The target is an alpha/beta hydrolase family protein from Methylobacteriaceae.

Target sequence: MRHELAGQRARLPPTLILHGASDRIVPISHAHAIERLLREQGTPYEIKIYEGQGHGLTGAAQFDAAARVARFLGQHLQQAPS

Starting nanobody, numbered sequentially along its chain: QVQLQESGGGLVQPGGSLRLSCAASGRTSSTYSMSWFRQAPGKEREFVAVAIRALNMTFYADSVQGRFTVSRDDAKNTVYLQMNSLKPEDTAVYYCAIFSYRHGIVTLAYWGQGTQVTVSS

A model of the two together, with the target as the first chain:
Amino acid sequence: MRHELAGQRARLPPTLILHGASDRIVPISHAHAIERLLREQGTPYEIKIYEGQGHGLTGAAQFDAAARVARFLGQHLQQAPS
Amino acid sequence: QVQLQESGGGLVQPGGSLRLSCAASGRTSSTYSMSWFRQAPGKEREFVAVAIRALNMTFYADSVQGRFTVSRDDAKNTVYLQMNSLKPEDTAVYYCAIFSYRHGIVTLAYWGQGTQVTVSS
Repeated sequence: MRHELAGQRARLPPTLILHGASDRIVPISHAHAIERLLREQGTPYEIKIYEGQGHGLTGAAQFDAAARVARFLGQHLQQAPS
Repeated sequence: QVQLQESGGGLVQPGGSLRLSCAASGRTSSTYSMSWFRQAPGKEREFVAVAIRALNMTFYADSVQGRFTVSRDDAKNTVYLQMNSLKPEDTAVYYCAIFSYRHGIVTLAYWGQGTQVTVSS
């Protein structure tokens, strides 16, 4: 693995992946491909797969997703450009 | 490419109300969602609220649940934080942030410059 300390241009930003296991619009293999790329780069990431959920999340999964977003934003994200 | 402009902060007595605004300009889309965080002097930044467009949900920190409300004006590309029953412990710089939620992938969060809220008798 070759990375320059000053040149983190190949590294993806911290990423949260929230995916329904039964998503027929974006297959779960897409989520795992992104996860693999993030892992290969050593980029911080989190992933949650929701069994029984499709492209849109419903019920308890919606609530769980919102909580994960809130925690993730507080932990990982950059200040907005001015 | 997205610029955030916070406003509405100020000095208010305990029990009072303020409404903060966060206007986004530049490249925006229906998938952008917005959130509020705050930071009191000497403390770590704290989550306040998030409105997630893709989930049609709003989620609040326990410390503000029932007192603060997020709303959105899509025509103005602006999110509001209505703060009622304010307490001295709500004193902080309040930041809005935006993030992308596309196909379950959450990336890019930017913070505005912040707006000071001071609750003091």

Nothing here is measured: all structures and binding effects are computational predictions.

The first mutant, Y to N at position 101 in CDR3, looks in the prediction like a worse binder than the starting design. Y101 lies against the target's L18 and V69, whereas N101 holds no lasting contact. Framework R45 reaches the target's L77, but that probably cannot make up for uncovering these hydrophobic residues.

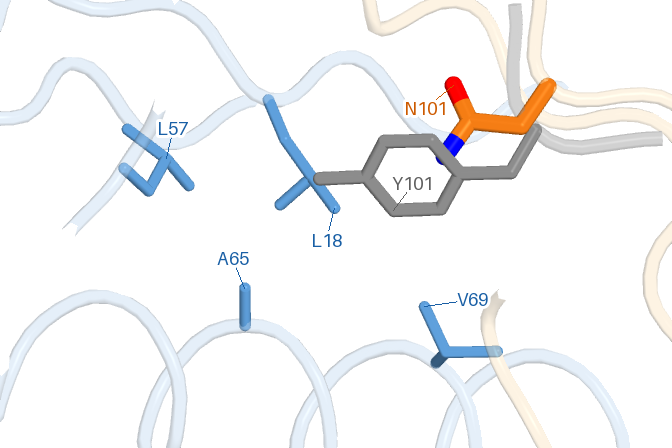
Y to N at position 101 near the target's L18 and V69, with the old side chain gray, the new one orange and target residues blue. These views use one predicted model apiece and draw its polar contacts as dashes; the discussion ignores those that don't recur across predictions.

Once L to D at position 55 and Y to F at position 101 are in the sequence, predicted affinity is much lower. In CDR2, L55 touches the target's L57 and A65 and hydrogen bonds through the backbone to Q62. The mutant has no reliable placement. A charge beside nonpolar residues may be costly, but the two substitutions cannot be separated.

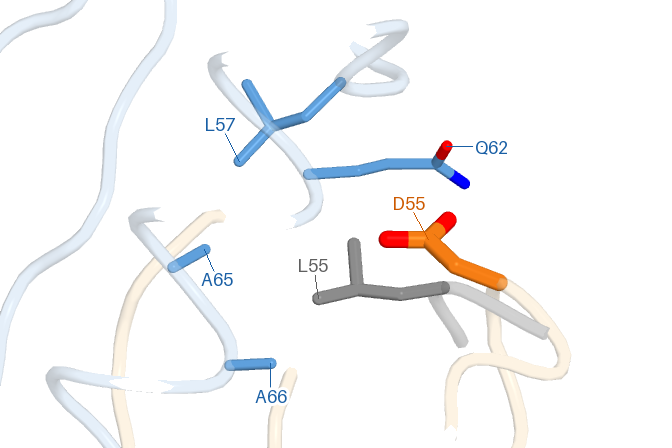
L to D at position 55, laid onto the earlier design's pose, near the target's L57, Q62 and A65.

The short version for Y to E at position 101: likely worse binding. Like asparagine, glutamate gives up the tyrosine's contacts with the target's L18 and V69. Together these results suggest that this patch prefers a broad ring to a smaller polar or charged group.

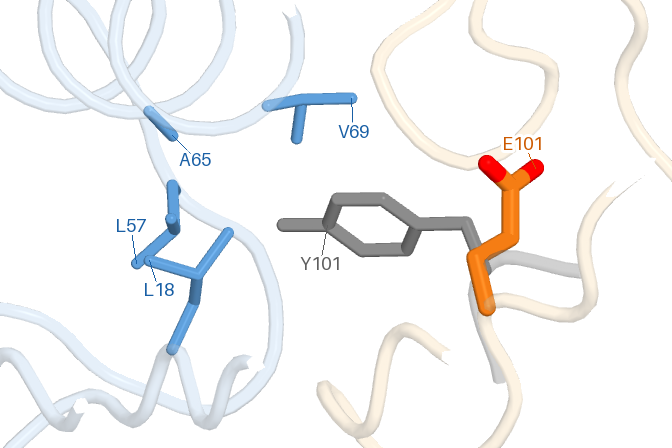
Y to E at position 101 near the target's L18 and V69.

If F to Y at position 59 is applied, predicted binding goes up, and this mutant becomes the best design so far. F59, in CDR2, rests on the target helix at F63, A66, A67 and A70, while Y59 keeps only A66 and A67. The added hydroxyl may suit a partly exposed site, but the contacts do not explain the gain.

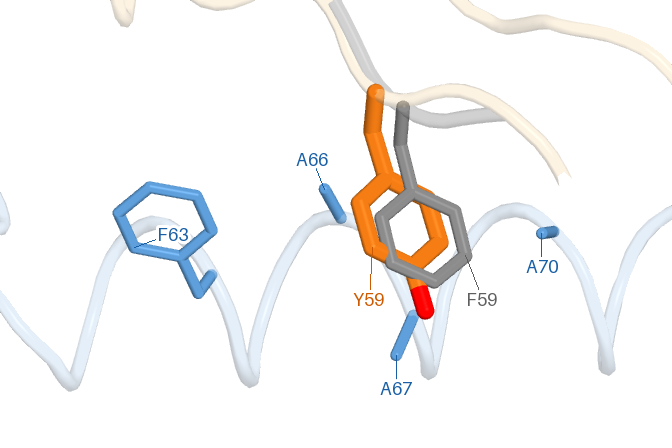
F to Y at position 59 near the target's F63, A66, A67 and A70.

L to V at position 55 and G to I at position 104, when placed in the best design so far, shift predicted binding very unfavorably. No dependable complex emerges. G104 in CDR3 had formed a backbone hydrogen bond with L18 on a target strand, where a branched side chain may not fit. Shortening L55, next to the target's L57, could also contribute.

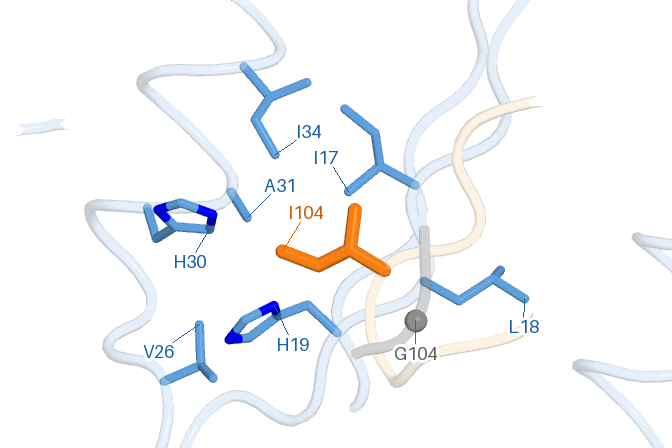
G to I at position 104 near the target's I17, L18 and H19.

The mutant with T to V at position 107 is modelled as a worse binder than the best design so far. T107 in CDR3 touches the target's P13 and T15. Valine, similar in shape but lacking the hydroxyl, keeps only P13, and the binder's L55 also loses the target's L57. Those losses may explain the decline in this setting.

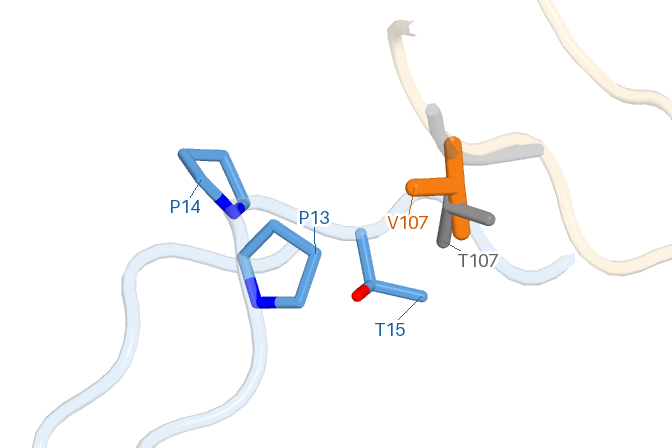
T to V at position 107 near the target's P13 and T15.

With G to W at position 104 and V to Y at position 106, expected affinity is far lower. The original residues pair backbone to backbone with the target's L18 and L16. The new rings touch the target's I17 (W104) and P13 and T15 (Y106), but the hydrogen bonds disappear, and the binder's I105 and T107 lose strand contacts. The added bulk seems to disrupt the pairing.

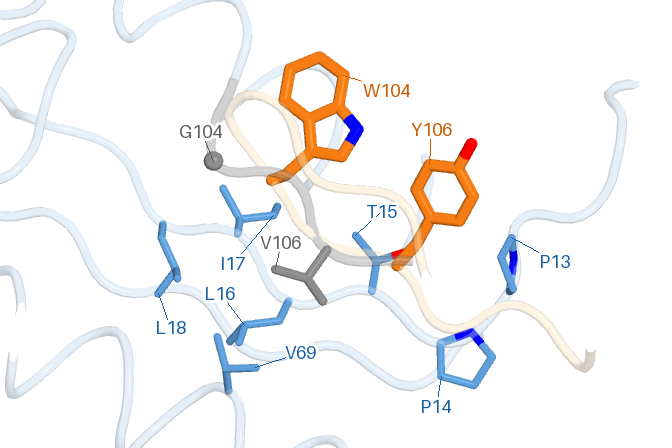
G to W at position 104 and V to Y at position 106 along the target's P13 to L18.

For L to W at position 55 with Y to F at position 101, the forecast is worse binding. W55 spreads over the target's L57, Q62 and A65, and F101 touches V69 as well as L18. However, the backbone hydrogen bond to Q62 goes, and the binder's I52 and T107 lose the target's V69 and P13. Extra contact at one site can apparently cost contact elsewhere.

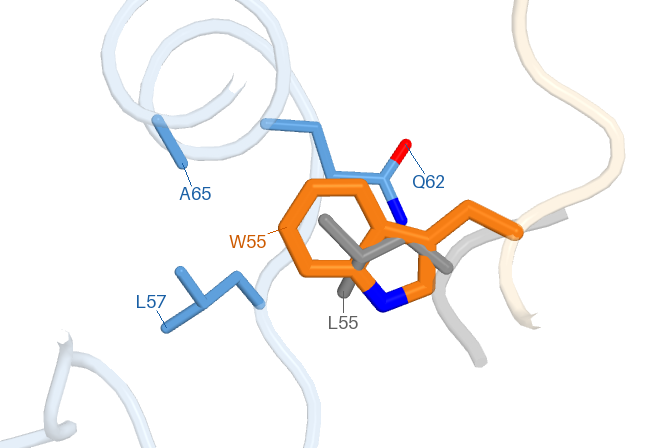
L to W at position 55 near the target's L57, Q62 and A65.

If F to R at position 99 and Y to E at position 101 are applied, computed binding drops sharply. These CDR3 rings had covered the target's V69, L73 and L18, and the mutant cannot be positioned with confidence. E101 was already unfavorable alone, and a second charge on this hydrophobic surface plausibly adds to the damage.

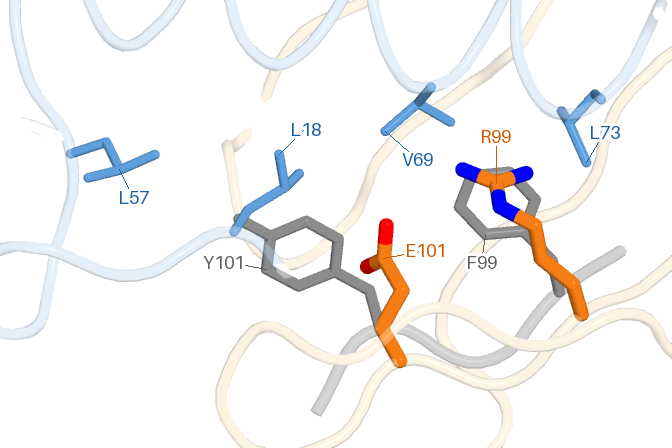
F to R at position 99 and Y to E at position 101 near the target's L18, V69 and L73.

I to Y at position 105 moves predicted binding in an unfavorable direction. I105 in CDR3 nestles against the target's I17 and I34. Tyrosine keeps both and adds H30, while the binder's L55 loses the target's L57. The local contacts do not explain the result, though a compact aliphatic group may fit better here.

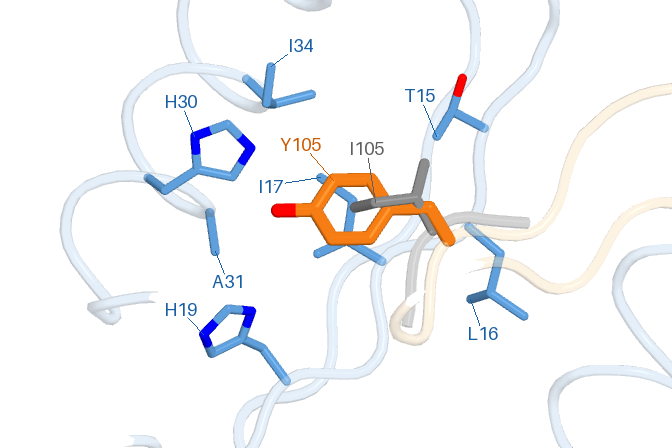
I to Y at position 105 near the target's I17, H30 and I34.

The mutant with V to R at position 50 and V to I at position 106 is predicted to bind much worse. V50 in CDR2 only grazes the target's A66 and V69, V106 pairs with its L16, and no trustworthy arrangement is found for the mutant. Arginine facing a nonpolar helix is the more drastic change, but neither substitution is tested alone.

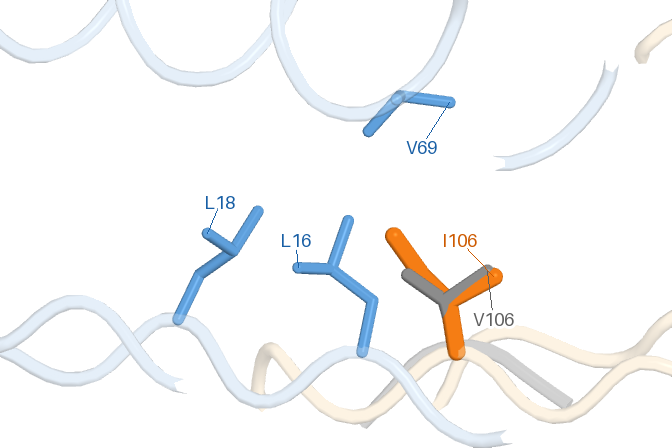
V to I at position 106 near the target's L16, L18 and V69.

Once S to R at position 35 and M to F at position 57 are in place, modelled affinity is far lower. S35 in CDR1 just brushes the target's L73, and M57 in CDR2 lies on its Q62, F63 and A66. The mutant's placement is uncertain, and either larger side chain could crowd the helix.

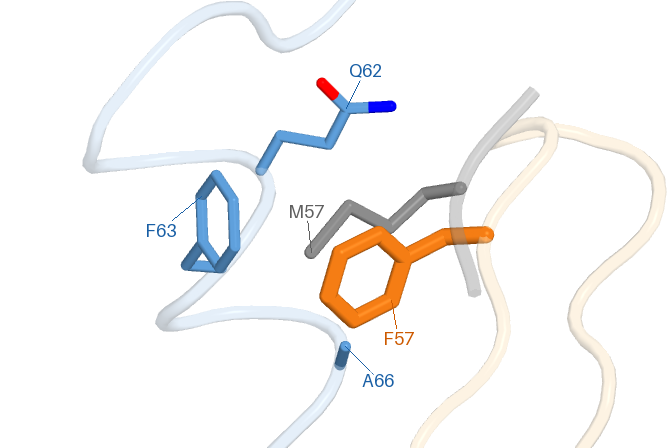
M to F at position 57 near the target's Q62, F63 and A66.

In short, Y to D at position 59 with F to Y at position 99 likely means much worse binding. No credible complex is obtained. Aspartate removes the ring from the target's A66 and A67, while tyrosine brings a hydroxyl toward its V69 and L73. Either could put polarity where it is poorly accommodated.

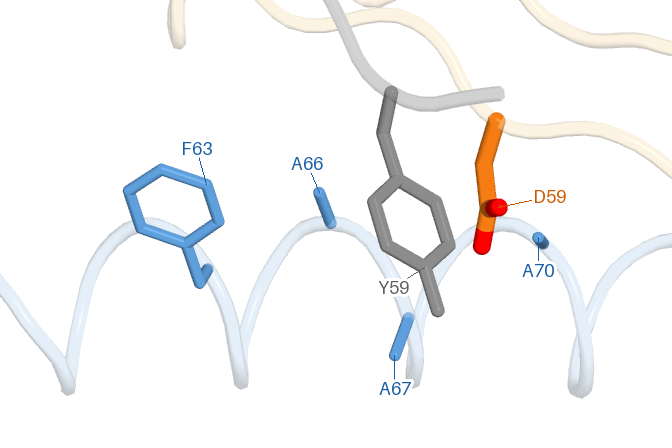
Y to D at position 59 near the target's A66 and A67.

If M to I at position 57 and A to L at position 109 are applied, predicted binding rises, and both are carried forward. I57 keeps the target's Q62 and F63 but loses A66, and the binder's L55 loses the target's L57. Position 109 in CDR3 has no persistent contact before or after. The contacts do not account for the gain, and neither substitution can claim it alone.

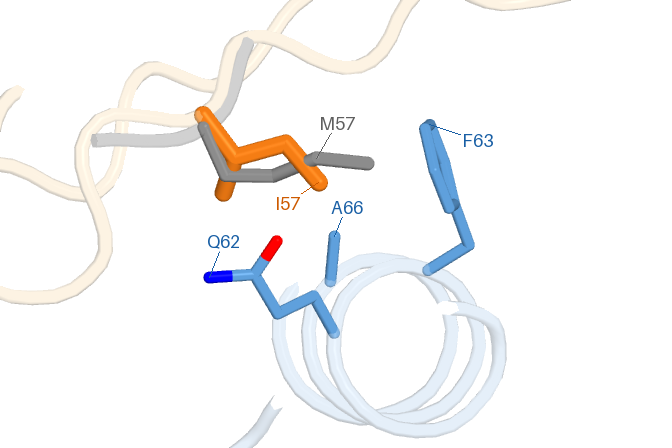
M to I at position 57 near the target's Q62, F63 and A66.

I to T at position 105 and L to R at position 108, placed in the best design so far, weaken predicted binding greatly. T105 only skims the target's I17 and I34. L108 in CDR3 had rested on the target's L73 and L77, but R108 leaves them and merely grazes P13. Although the binder's L109 picks up L73, losing both hydrophobic anchors probably outweighs it.

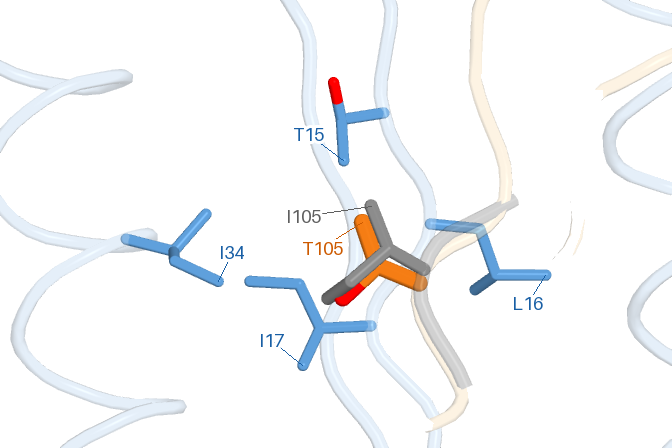
I to T at position 105 near the target's I17 and I34.

The mutant with T to V at position 107 and L to P at position 108 is predicted to bind better, and becomes the best design so far. V107 again keeps only the target's P13, while P108 adds F72 and H76 to the leucine's L73 and L77. The binder's Y110 gains the target's A80 and P81, and W111 forms a backbone hydrogen bond with Q78, though R45, V106 and W111 each give up an earlier contact. Since V107 alone was unfavorable in an earlier design, proline may be the driver, perhaps by shaping the loop against the end of the helix.

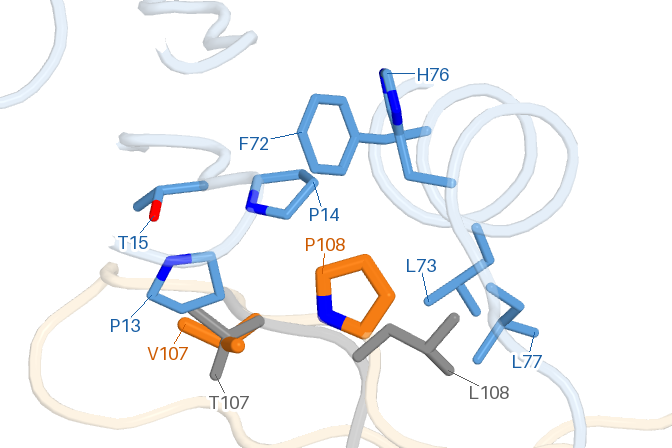
T to V at position 107 and L to P at position 108 near the target's P13, F72, L73, H76 and L77.

With G to R at position 104 and P to F at position 108, expected affinity is much lower. The mutant has no well-defined binding position. Arginine may disturb the backbone pairing with the target's L18, and phenylalanine replaces the constrained ring that fitted against its F72, L73, H76 and L77.

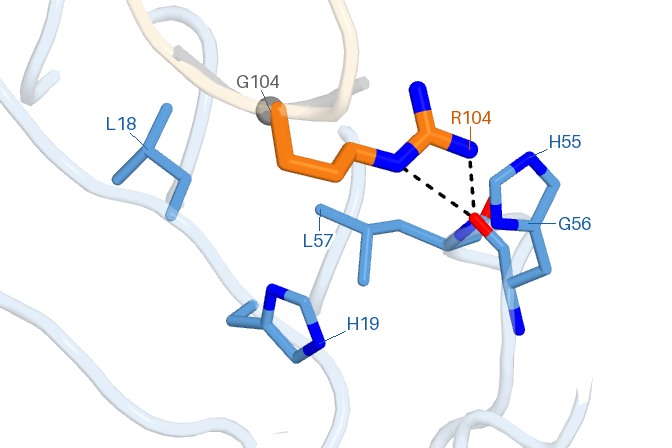
G to R at position 104 near the target's L18, H19 and H55.

The short version for S to R at position 35: likely much worse binding. Serine makes only glancing contact with the target's L73, yet arginine alone leaves no reliable complex. There is probably no room for a long, charged side chain here, which could also explain the earlier result with F57.

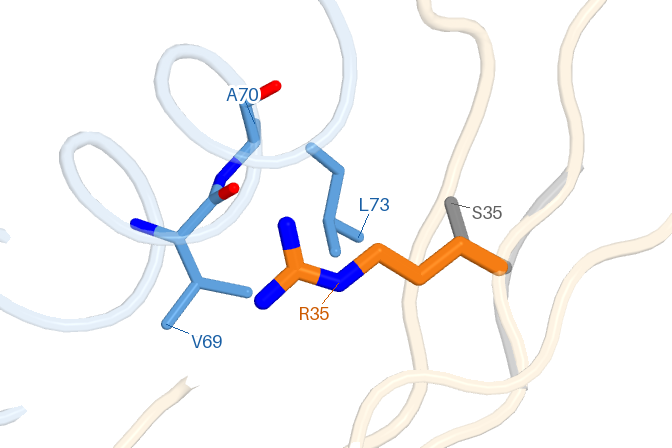
S to R at position 35, laid onto the earlier design's pose, near the target's V69, A70 and L73.

The best design overall carries I57, Y59, V107, P108 and L109. It is predicted to bind far better than the start, with a confidently modelled interface.

Final sequence: QVQLQESGGGLVQPGGSLRLSCAASGRTSSTYSMSWFRQAPGKEREFVAVAIRALNITYYADSVQGRFTVSRDDAKNTVYLQMNSLKPEDTAVYYCAIFSYRHGIVVPLYWGQGTQVTVSS

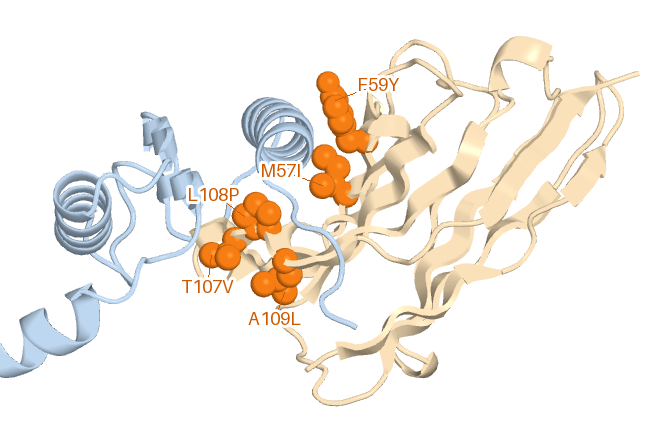
The final complex, with the target pale blue, the binder pale orange and side chains that differ from the start as orange spheres.

The predictions favor a binder that covers the target's helix from Q62 to H76 with mostly hydrophobic side chains. The binder's F37, F47, I52 and F99 supply much of that cover, with tyrosine preferred to phenylalanine at 59. L55 keeps its backbone hydrogen bond to the target's Q62, with I57 alongside. P108 fits the helix end, and Y110 and W111 hold the target's tail.

Along the target's strand, the predictions favor backbone pairing through G104 and V106, isoleucine at 105 against the target's I17 and I34, and tyrosine at 101 over its L18. They disfavor arginine at 35, asparagine or glutamate at 101, tyrosine at 105, and valine at 107 on its own. Every mutant replacing L55, F99, G104 or V106 also fares worse, though always with a second substitution present. Above all, they argue against charges facing the hydrophobic surface and bulk that disturbs the strand pairing.